# A nanobody against phosphoglycolate phosphatase

A surface that mixes charged and nonpolar side chains poses a problem for any binder: covering the nonpolar groups is favorable, but stripping water from the charged ones is costly unless they find new partners. The site considered here, formed mostly by helices and loops of phosphoglycolate phosphatase from Pseudomonadota, is such a surface. All structures and changes in binding come from computational prediction, and none is measured.

Target sequence: MTMLRPKAVLFDLDGTLIDTAPEFIEIGHTLRTEAGLPPISSDIIRHSVSQGAVGMVQSAMEIGVDDPELEHWRGRFLALYEEKLGHRSTPYPGLPDLVGVLGKAGIPWGVVTNKLARFALPLMDKMGFVPVAGAIVTPDHVTHAKPHPEAVTLACHQLNCDPERDAVCRGPSAGY

Starting nanobody: EVQLVESGGGLVQAGGSLRLSCVASGINLDDYAIAWYRQPPGNERDWVATIYKKYTQYADSVKGRFTVSRDNAKNTLYLQMNSLEPEDTATYYCWDGEHDIWGQGTLVTVSS

This is the structural model for those sequences.
């Protein structure tokens, strides 16, 4: 045997397959402007991208989980994201070529993300990954989001492979 | 208050068809991804299909047999089930995952 070959590849979406940080940086600054707050570093917002909408709002607005304004700013975050979705996002360099190689090799691939379907599906479509991704599993497809194994298990079944033996997972489990 | 109410379940023979409805109140279905789930007797709930605007996704076990659709004027989601098999016997739910709202369910029984 001259090589080891996975039977499937699963990617996380944000920060792994697609660079979504530019939109979140823009939104974080917009929220601070709406609140009358001074600017903060874009790096603070960038480092919070993997924490999901709640975590990003907490970082951008410098508020805690128990802050009474958290749900208001989360709502604003999601409304702005719906408006800006995919305008500045691009696949990470090399990833389009990689999924092309997977396709030529007959290796199915998909996405498992904690990003809601109403954002993940249009984003994946705008990036040219629909229908070529064999699975796109979001919190709307499972009752337990990552890191619980339910989402990866479902994605593997959609790709006709065994989650314990056949798939390579890439990227962190956090999402939004 | 957000509510989802399923209807249209019943007894059907294998090979038959049935259409389920899910009527929503308190939200506009077009703005959210809504899923159909099913719970076979004695088993956990399994994802069946999701719809958001033009996007539809199906579990592999129902692809080609089930079709999800929406009527925005009636704020109603449909699940058209064709070529039914006994393993499709389950209580069917619609679910708004963003708000974590489940309907009460409608029972589908497929006889041999």
């Amino acid at each position: 045997m001259t090589m080891l070959r996975p039977k499937a590849v699963l990617f996380d979406l944000d920060g792994t397959l697609i660079d979504t940080a530019p939109e979140f940086i823009e939104i974080g600054h917009t929220l601070r402007t709406e609140a009358g707050l001074p600017p903060i570093s874009s790096d603070i917002i960038r480092h919070s991208v993997s924490q999901g909408a709640v975590g990003m709002v907490q970082s951008a607005m410098e508020i805690g989980v128990d802050d009474p304004e958290l749900e208001h700013w989360r709502g604003r975050f999601l409304a702005l994201y719906e408006e800006k979705l995919g305008h500045r996002s691009t696949p990470y360099p090399g990833l389009p070529d990689l999924v092309g190689v997977l396709g030529k090799a007959g290796i199915p691939w998909g996405v498992v993300t904690n990003k809601l379907a109403r954002f993940a599906l249009p984003l994946m479509d705008k990036m040219g990954f629909v229908p070529v991704a064999g699975a796109i599993v979001t919190p709307d497809h499972v009752t337990h989001a990552k890191p619980h194994p339910e989402a990866v298990t479902l994605a593997c079944h959609q790709l006709n492979c065994d989650p314990e033996r056949d798939a390579v997972c890439r990227g962190p489990s956090a999402g939004y | 208050e957000v509510q989802l109410v399923e209807s249209g379940g019943g007894l059907v023979q294998a090979g038959g068809s049935l259409r389920l409805s899910c009527v929503a109140s308190g939200i506009n279905l077009d703005d959210y991804a809504i899923a159909w789930y099913r719970q076979p007797p004695g088993n956990e709930r399994d994802w069946v299909a999701t719809i958001y605007k033009k996007y539809t996704q199906y579990a592999d076990s129902v692809k080609g047999r089930f079709t999800v659709s929406r009527d925005n004027a009636k704020n109603t989601l449909y699940l058209q089930m064709n070529s039914l098999e006994p393993e499709d016997t389950a209580t069917y739910y619609c679910w708004d995952g963003e708000h974590d709202i489940w309907g009460q369910g409608t029972l589908v029984t497929v006889s041999s």

Numbering runs sequentially along each chain and follows no antibody scheme.

At the start, the binder's CDR2 lies across target Arg118, Leu121, Pro122, Asp125 and His141. CDR1 meets Arg118, while CDR3 reaches Leu116, Arg118 and Asp140. Framework residues contact His141 to Thr143, Leu154 and Gln158.

## p.Asp31Asn

p.Asp31Asn improves predicted binding. Binder residue 31, in CDR1, only grazes target Arg118 as either aspartate or asparagine. The contacts do not explain the gain, and removing a negative charge near an arginine is not an obvious advantage. The substitution is carried forward.

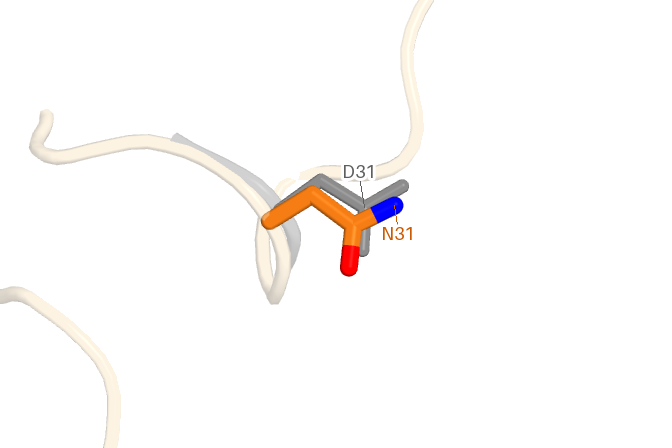
Close-up of p.Asp31Asn, with the old side chain gray and the new one orange; target residues, blue in these close-ups, are too distant to be drawn here. These views use one predicted model apiece and draw its polar contacts as dashes; the text counts only contacts that most of the models share.

## p.Gly97Lys

Compared with the best design so far, the binder carrying p.Gly97Lys shows a gain in predicted affinity. In CDR3, glycine scarcely reaches target Asp140, whereas lysine packs against Pro139 and Asp140. Binder Tyr37 also gains a hydrogen bond to the Asp140 backbone. The long side chain probably fills unused space, and its positive charge may suit the nearby carboxylate, although no salt bridge appears. Lys97 joins Asn31 in all subsequent variants.

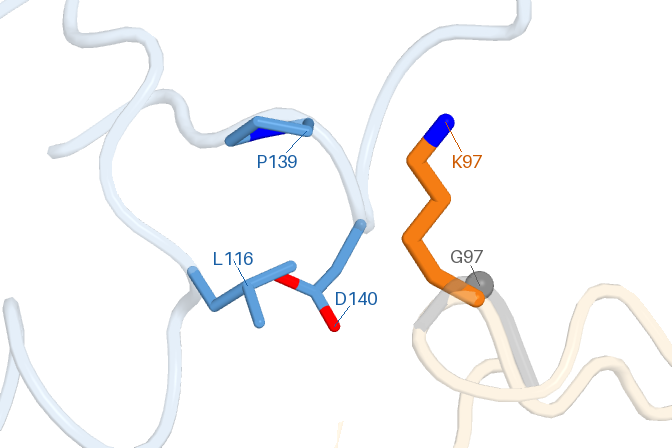
p.Gly97Lys with target Leu116, Pro139 and Asp140.

## p.Ala33Ser

p.Ala33Ser makes for an essentially unchanged binder in the prediction. Ala33, in CDR1, brushes target Ala117, Arg118 and Asp140. Serine donates a hydrogen bond to Asp140, while binder Asp60 loses its backbone hydrogen bond to target Gln158. These changes may cancel, or the new bond may merely replace one to water. Alanine stays.

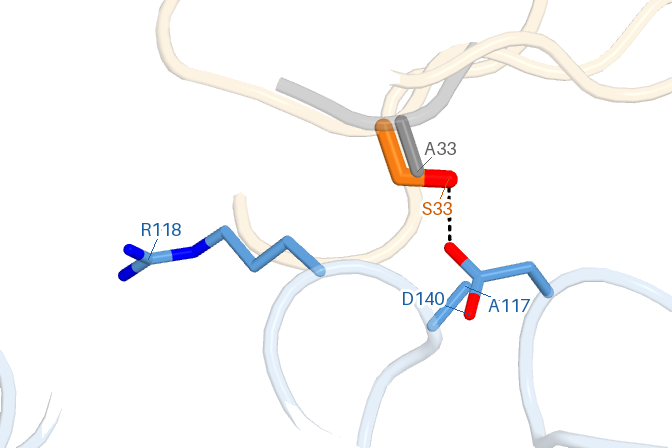
p.Ala33Ser with target Ala117, Arg118 and Asp140.

## p.Tyr55Asn

With p.Tyr55Asn, modelled binding comes out far weaker than for the best design so far. Tyr55, in CDR2, covers target Leu121, Pro122 and Asp125 and hydrogen-bonds to Asp125. Asparagine retains only the Leu121 contact. Its amide can form hydrogen bonds, but it seems too short to span this helical patch. Tyrosine is kept.

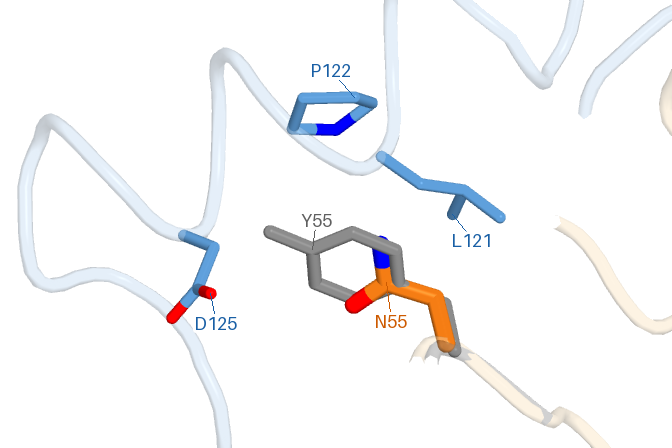
p.Tyr55Asn with target Leu121, Pro122 and Asp125.

## p.Tyr55Leu

The p.Tyr55Leu variant's affinity is estimated to be lower than that of the best design so far. Leucine packs against the same target residues as tyrosine but cannot hydrogen-bond to Asp125, and binder Lys54 loses its salt bridge to that aspartate. New contacts, from binder Ala33 to target Ala117 and binder Tyr52 to target Glu82, do not make up the difference. Covering a carboxylate while removing its partners is a likely cost, and leucine is dropped.

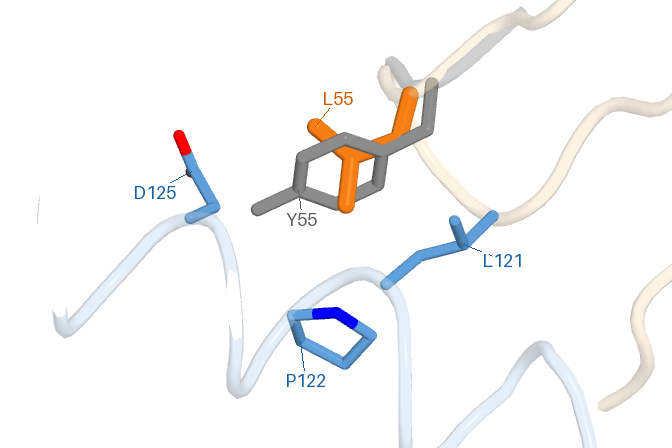
p.Tyr55Leu with target Leu121, Pro122 and Asp125.

## p.Trp95Lys

Carrying p.Trp95Lys, the binder is expected to bind much like the best design so far. Trp95, in CDR3, rests against target Asp140 and Val142, while lysine makes no lasting contact. The ring's packing apparently contributes little, a reminder that a large interface residue need not be an important one. With nothing gained, tryptophan remains.

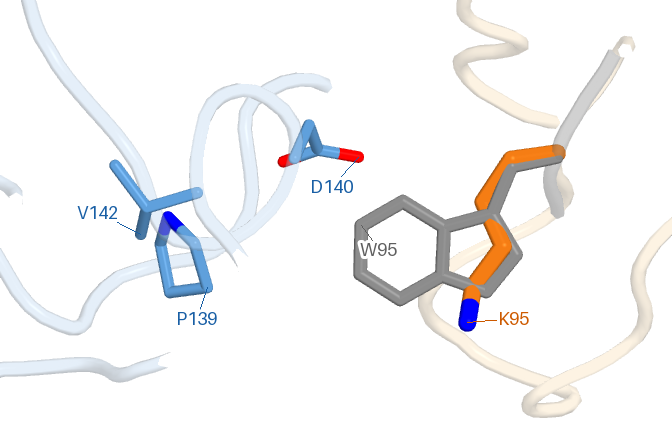
p.Trp95Lys with target Pro139, Asp140 and Val142.

## p.Gln57Leu

p.Gln57Leu weakens predicted binding. Gln57, in CDR2, packs against target Leu121 and His141 and hydrogen-bonds to His141 and the backbone of Ile136, a strand residue. Leucine is similar in size and preserves the packing, but loses the hydrogen bonds. This suggests that the amide's polarity matters, and glutamine is retained.

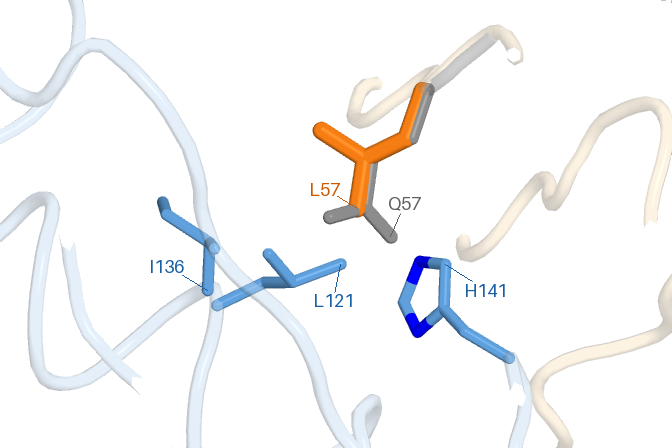
p.Gln57Leu with target Leu121, Ile136 and His141.

## p.Thr56Ile

Relative to the best design so far, the binder carrying p.Thr56Ile shows no appreciable change in computed affinity. Although it lies between CDR2 residues that engage the target, position 56 makes no persistent contact as threonine or isoleucine. The extra nonpolar surface presumably has nothing to cover, and threonine stays.

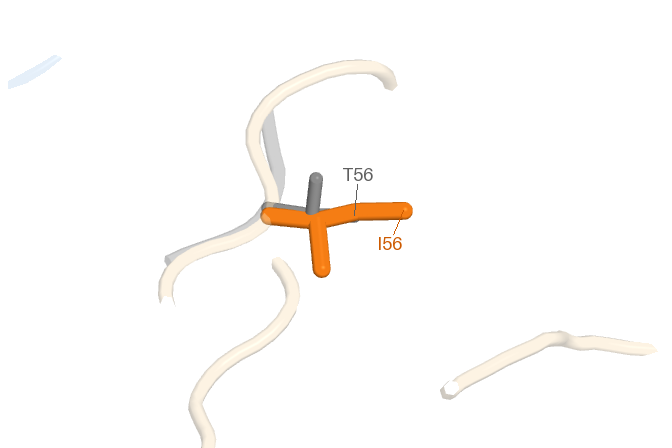
p.Thr56Ile, with no target residue near enough to be drawn.

## p.Tyr52Ser

p.Tyr52Ser makes for a worse binder in the prediction. The CDR2 tyrosine lies against target Arg118 and Pro122, whose side chains both pair well with aromatic faces. Serine only skims Ala117 and Arg118, and the backbone hydrogen bond from binder Asp60 to target Gln158 disappears. That bond is also lost with p.Ala33Ser at no net cost, so the missing ring is the likelier cause. Tyr52 is kept.

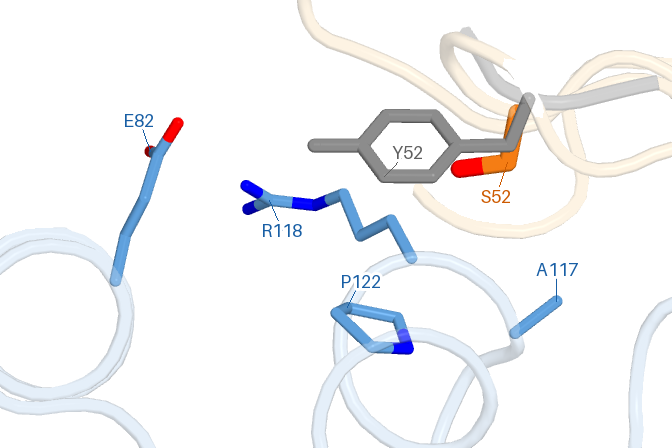
p.Tyr52Ser with target Glu82, Ala117, Arg118 and Pro122.

## p.Gln57Tyr

With p.Gln57Tyr, predicted binding comes out much weaker than for the best design so far. Tyrosine packs against target Ala135, Ile136 and His141 and still hydrogen-bonds to the Ile136 backbone, but gives up the Leu121 packing and the His141 hydrogen bond. Binder Tyr37 gains packing on target Val142, while binder Tyr58 and Asp60 lose their backbone hydrogen bonds to Gln158. The ring may be too bulky to sit where glutamine does, and it is not adopted.

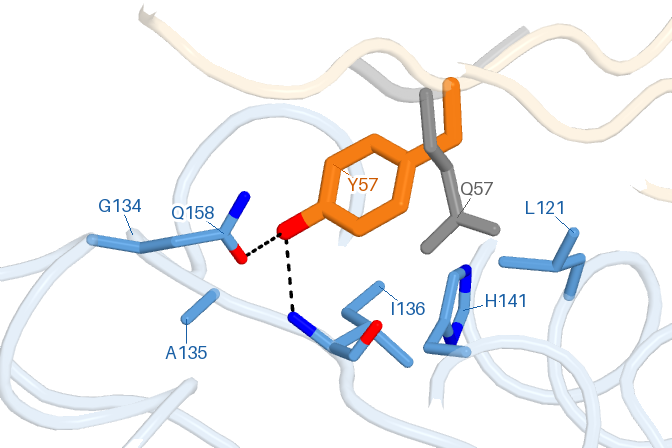
p.Gln57Tyr with target residues including Leu121, Ala135, Ile136, His141 and Gln158.

## p.Gln57Trp

The p.Gln57Trp variant's affinity is estimated to be far below that of the best design so far. Like tyrosine, tryptophan reaches target Ala135 and keeps the Ile136 backbone hydrogen bond, but loses the Leu121 packing and the His141 hydrogen bond. Here the bonds to Gln158 survive, which points to a problem at position 57 itself. All the replacements lose the hydrogen bond to His141, and the rings probably add a poor fit. Gln57 remains.

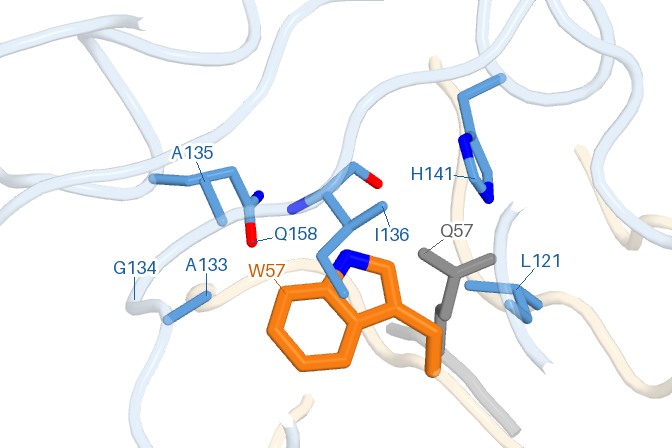
p.Gln57Trp with target residues including Leu121, Ala135, Ile136 and His141.

## p.Tyr55Trp

Carrying p.Tyr55Trp, the binder is predicted to bind about as well as the best design so far. Tryptophan reproduces tyrosine's packing on target Leu121, Pro122 and Asp125, along with the hydrogen bond to Asp125. Both residues combine a broad ring with a hydrogen-bond donor, which seems to be what this patch needs. The tie leaves tyrosine in place.

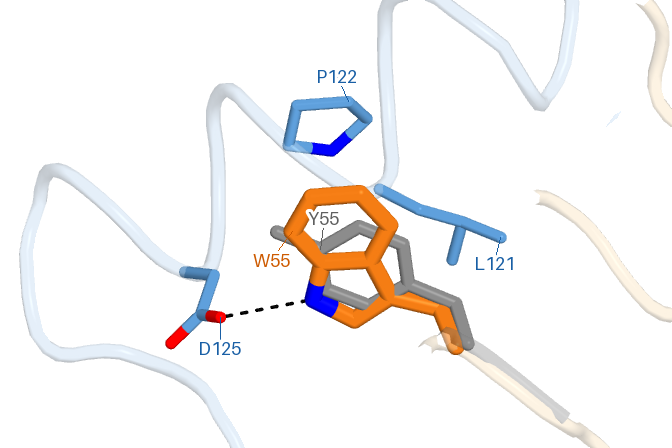
p.Tyr55Trp with target Leu121, Pro122 and Asp125.

## p.Tyr52Lys

p.Tyr52Lys sharply weakens predicted binding. The variant cannot be placed reliably on the target, so its contacts are unknown. Like serine, lysine removes the ring that lies on target Arg118 and Pro122. It would also bring a positive charge near that arginine, which could explain the larger loss. The substitution is discarded.

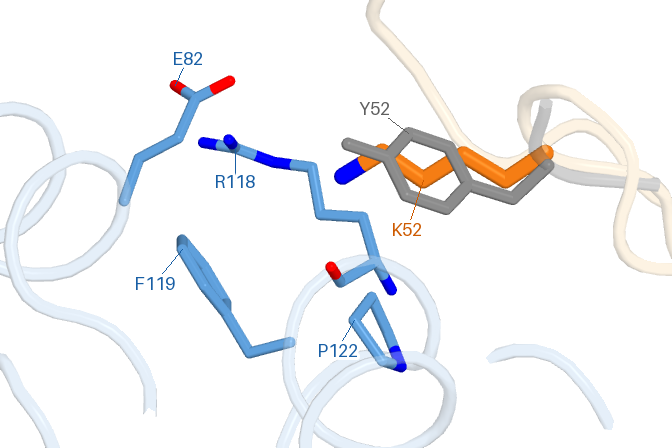
p.Tyr52Lys laid onto the earlier design's pose, with target Glu82, Arg118, Phe119 and Pro122.

## p.Tyr55Ala

Compared with the best design so far, the binder carrying p.Tyr55Ala shows a large loss of modelled affinity. Alanine makes only slight contact with target Leu121, giving up tyrosine's packing and its hydrogen bond to Asp125. Binder Lys54 also loses its salt bridge. Asparagine fares similarly without losing that bridge, so poor coverage of the helix is the likely common cause. Tyr55 stays.

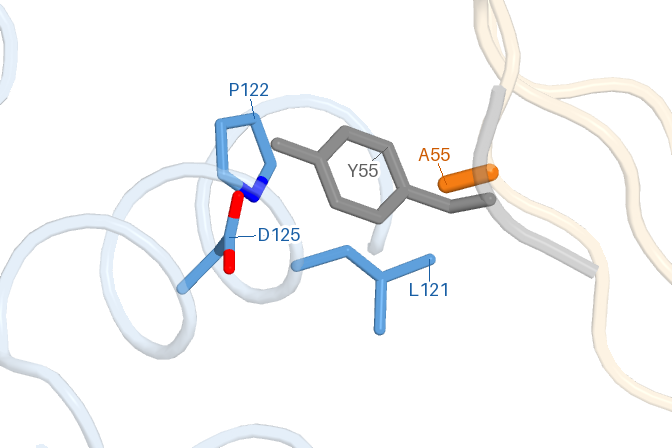
p.Tyr55Ala with target Leu121, Pro122 and Asp125.

## p.Asn31Gln

p.Asn31Gln leaves the binder about the same in the prediction. Glutamine, though longer, grazes target Arg118 just as asparagine does. Since both neutral amides serve, the earlier gain may come from removing aspartate's charge, although the contacts cannot show why. Asn31 is retained.

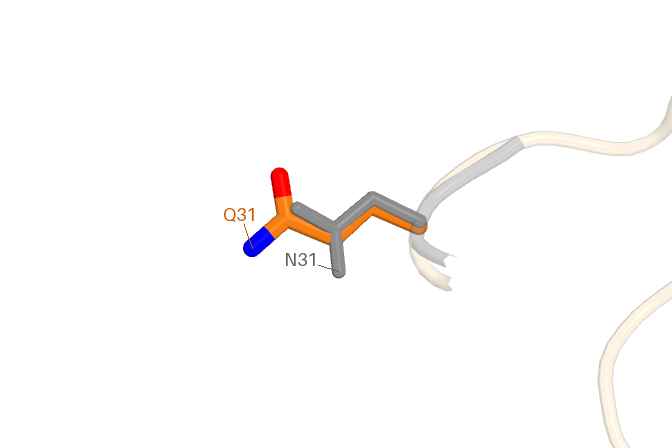
p.Asn31Gln, with no target residue close enough to be drawn.

## The resulting design

The best design overall is p.Asp31Asn/p.Gly97Lys. It is predicted to bind far better than the starting nanobody, and its interface is modelled with confidence.

Final sequence: EVQLVESGGGLVQAGGSLRLSCVASGINLDNYAIAWYRQPPGNERDWVATIYKKYTQYADSVKGRFTVSRDNAKNTLYLQMNSLEPEDTATYYCWDKEHDIWGQGTLVTVSS

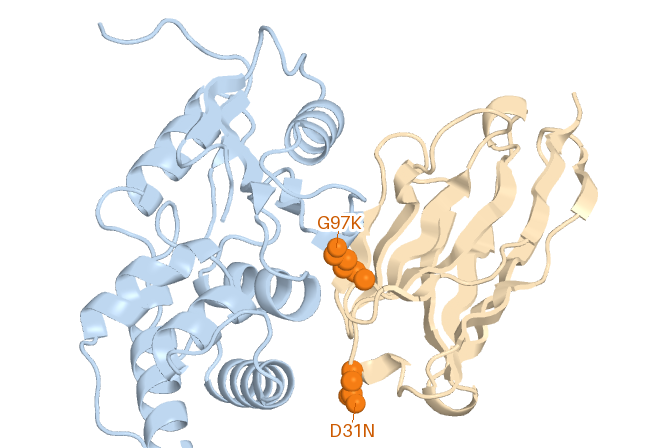
The whole final complex, with the target pale blue, the binder pale orange and the side chains from p.Asp31Asn/p.Gly97Lys as orange spheres.

## What this target wants from a binder

The predictions place the most demanding positions tested in the binder's CDR2. They favor tyrosine at 52, against target Arg118 and Pro122. At 55 they favor a hydrogen-bonding aromatic, tyrosine or tryptophan, that covers Leu121 and Pro122 and reaches Asp125. At 57 they favor glutamine, whose slim polar side chain satisfies both His141 and the Ile136 backbone.

Around this core, lysine is preferred to glycine at binder position 97, beside target Pro139 and Asp140, and a neutral amide to aspartate at 31. Positions 33, 56 and 95 tolerate the substitutions tried. The framework contacts and the salt bridges from binder Lys54 to target Asp125 and binder Glu98 to target Arg118 persist, but are not tested directly.

The predictions argue against serine and especially lysine at 52, short or purely nonpolar side chains at 55, and leucine or, still more, bulky rings at 57.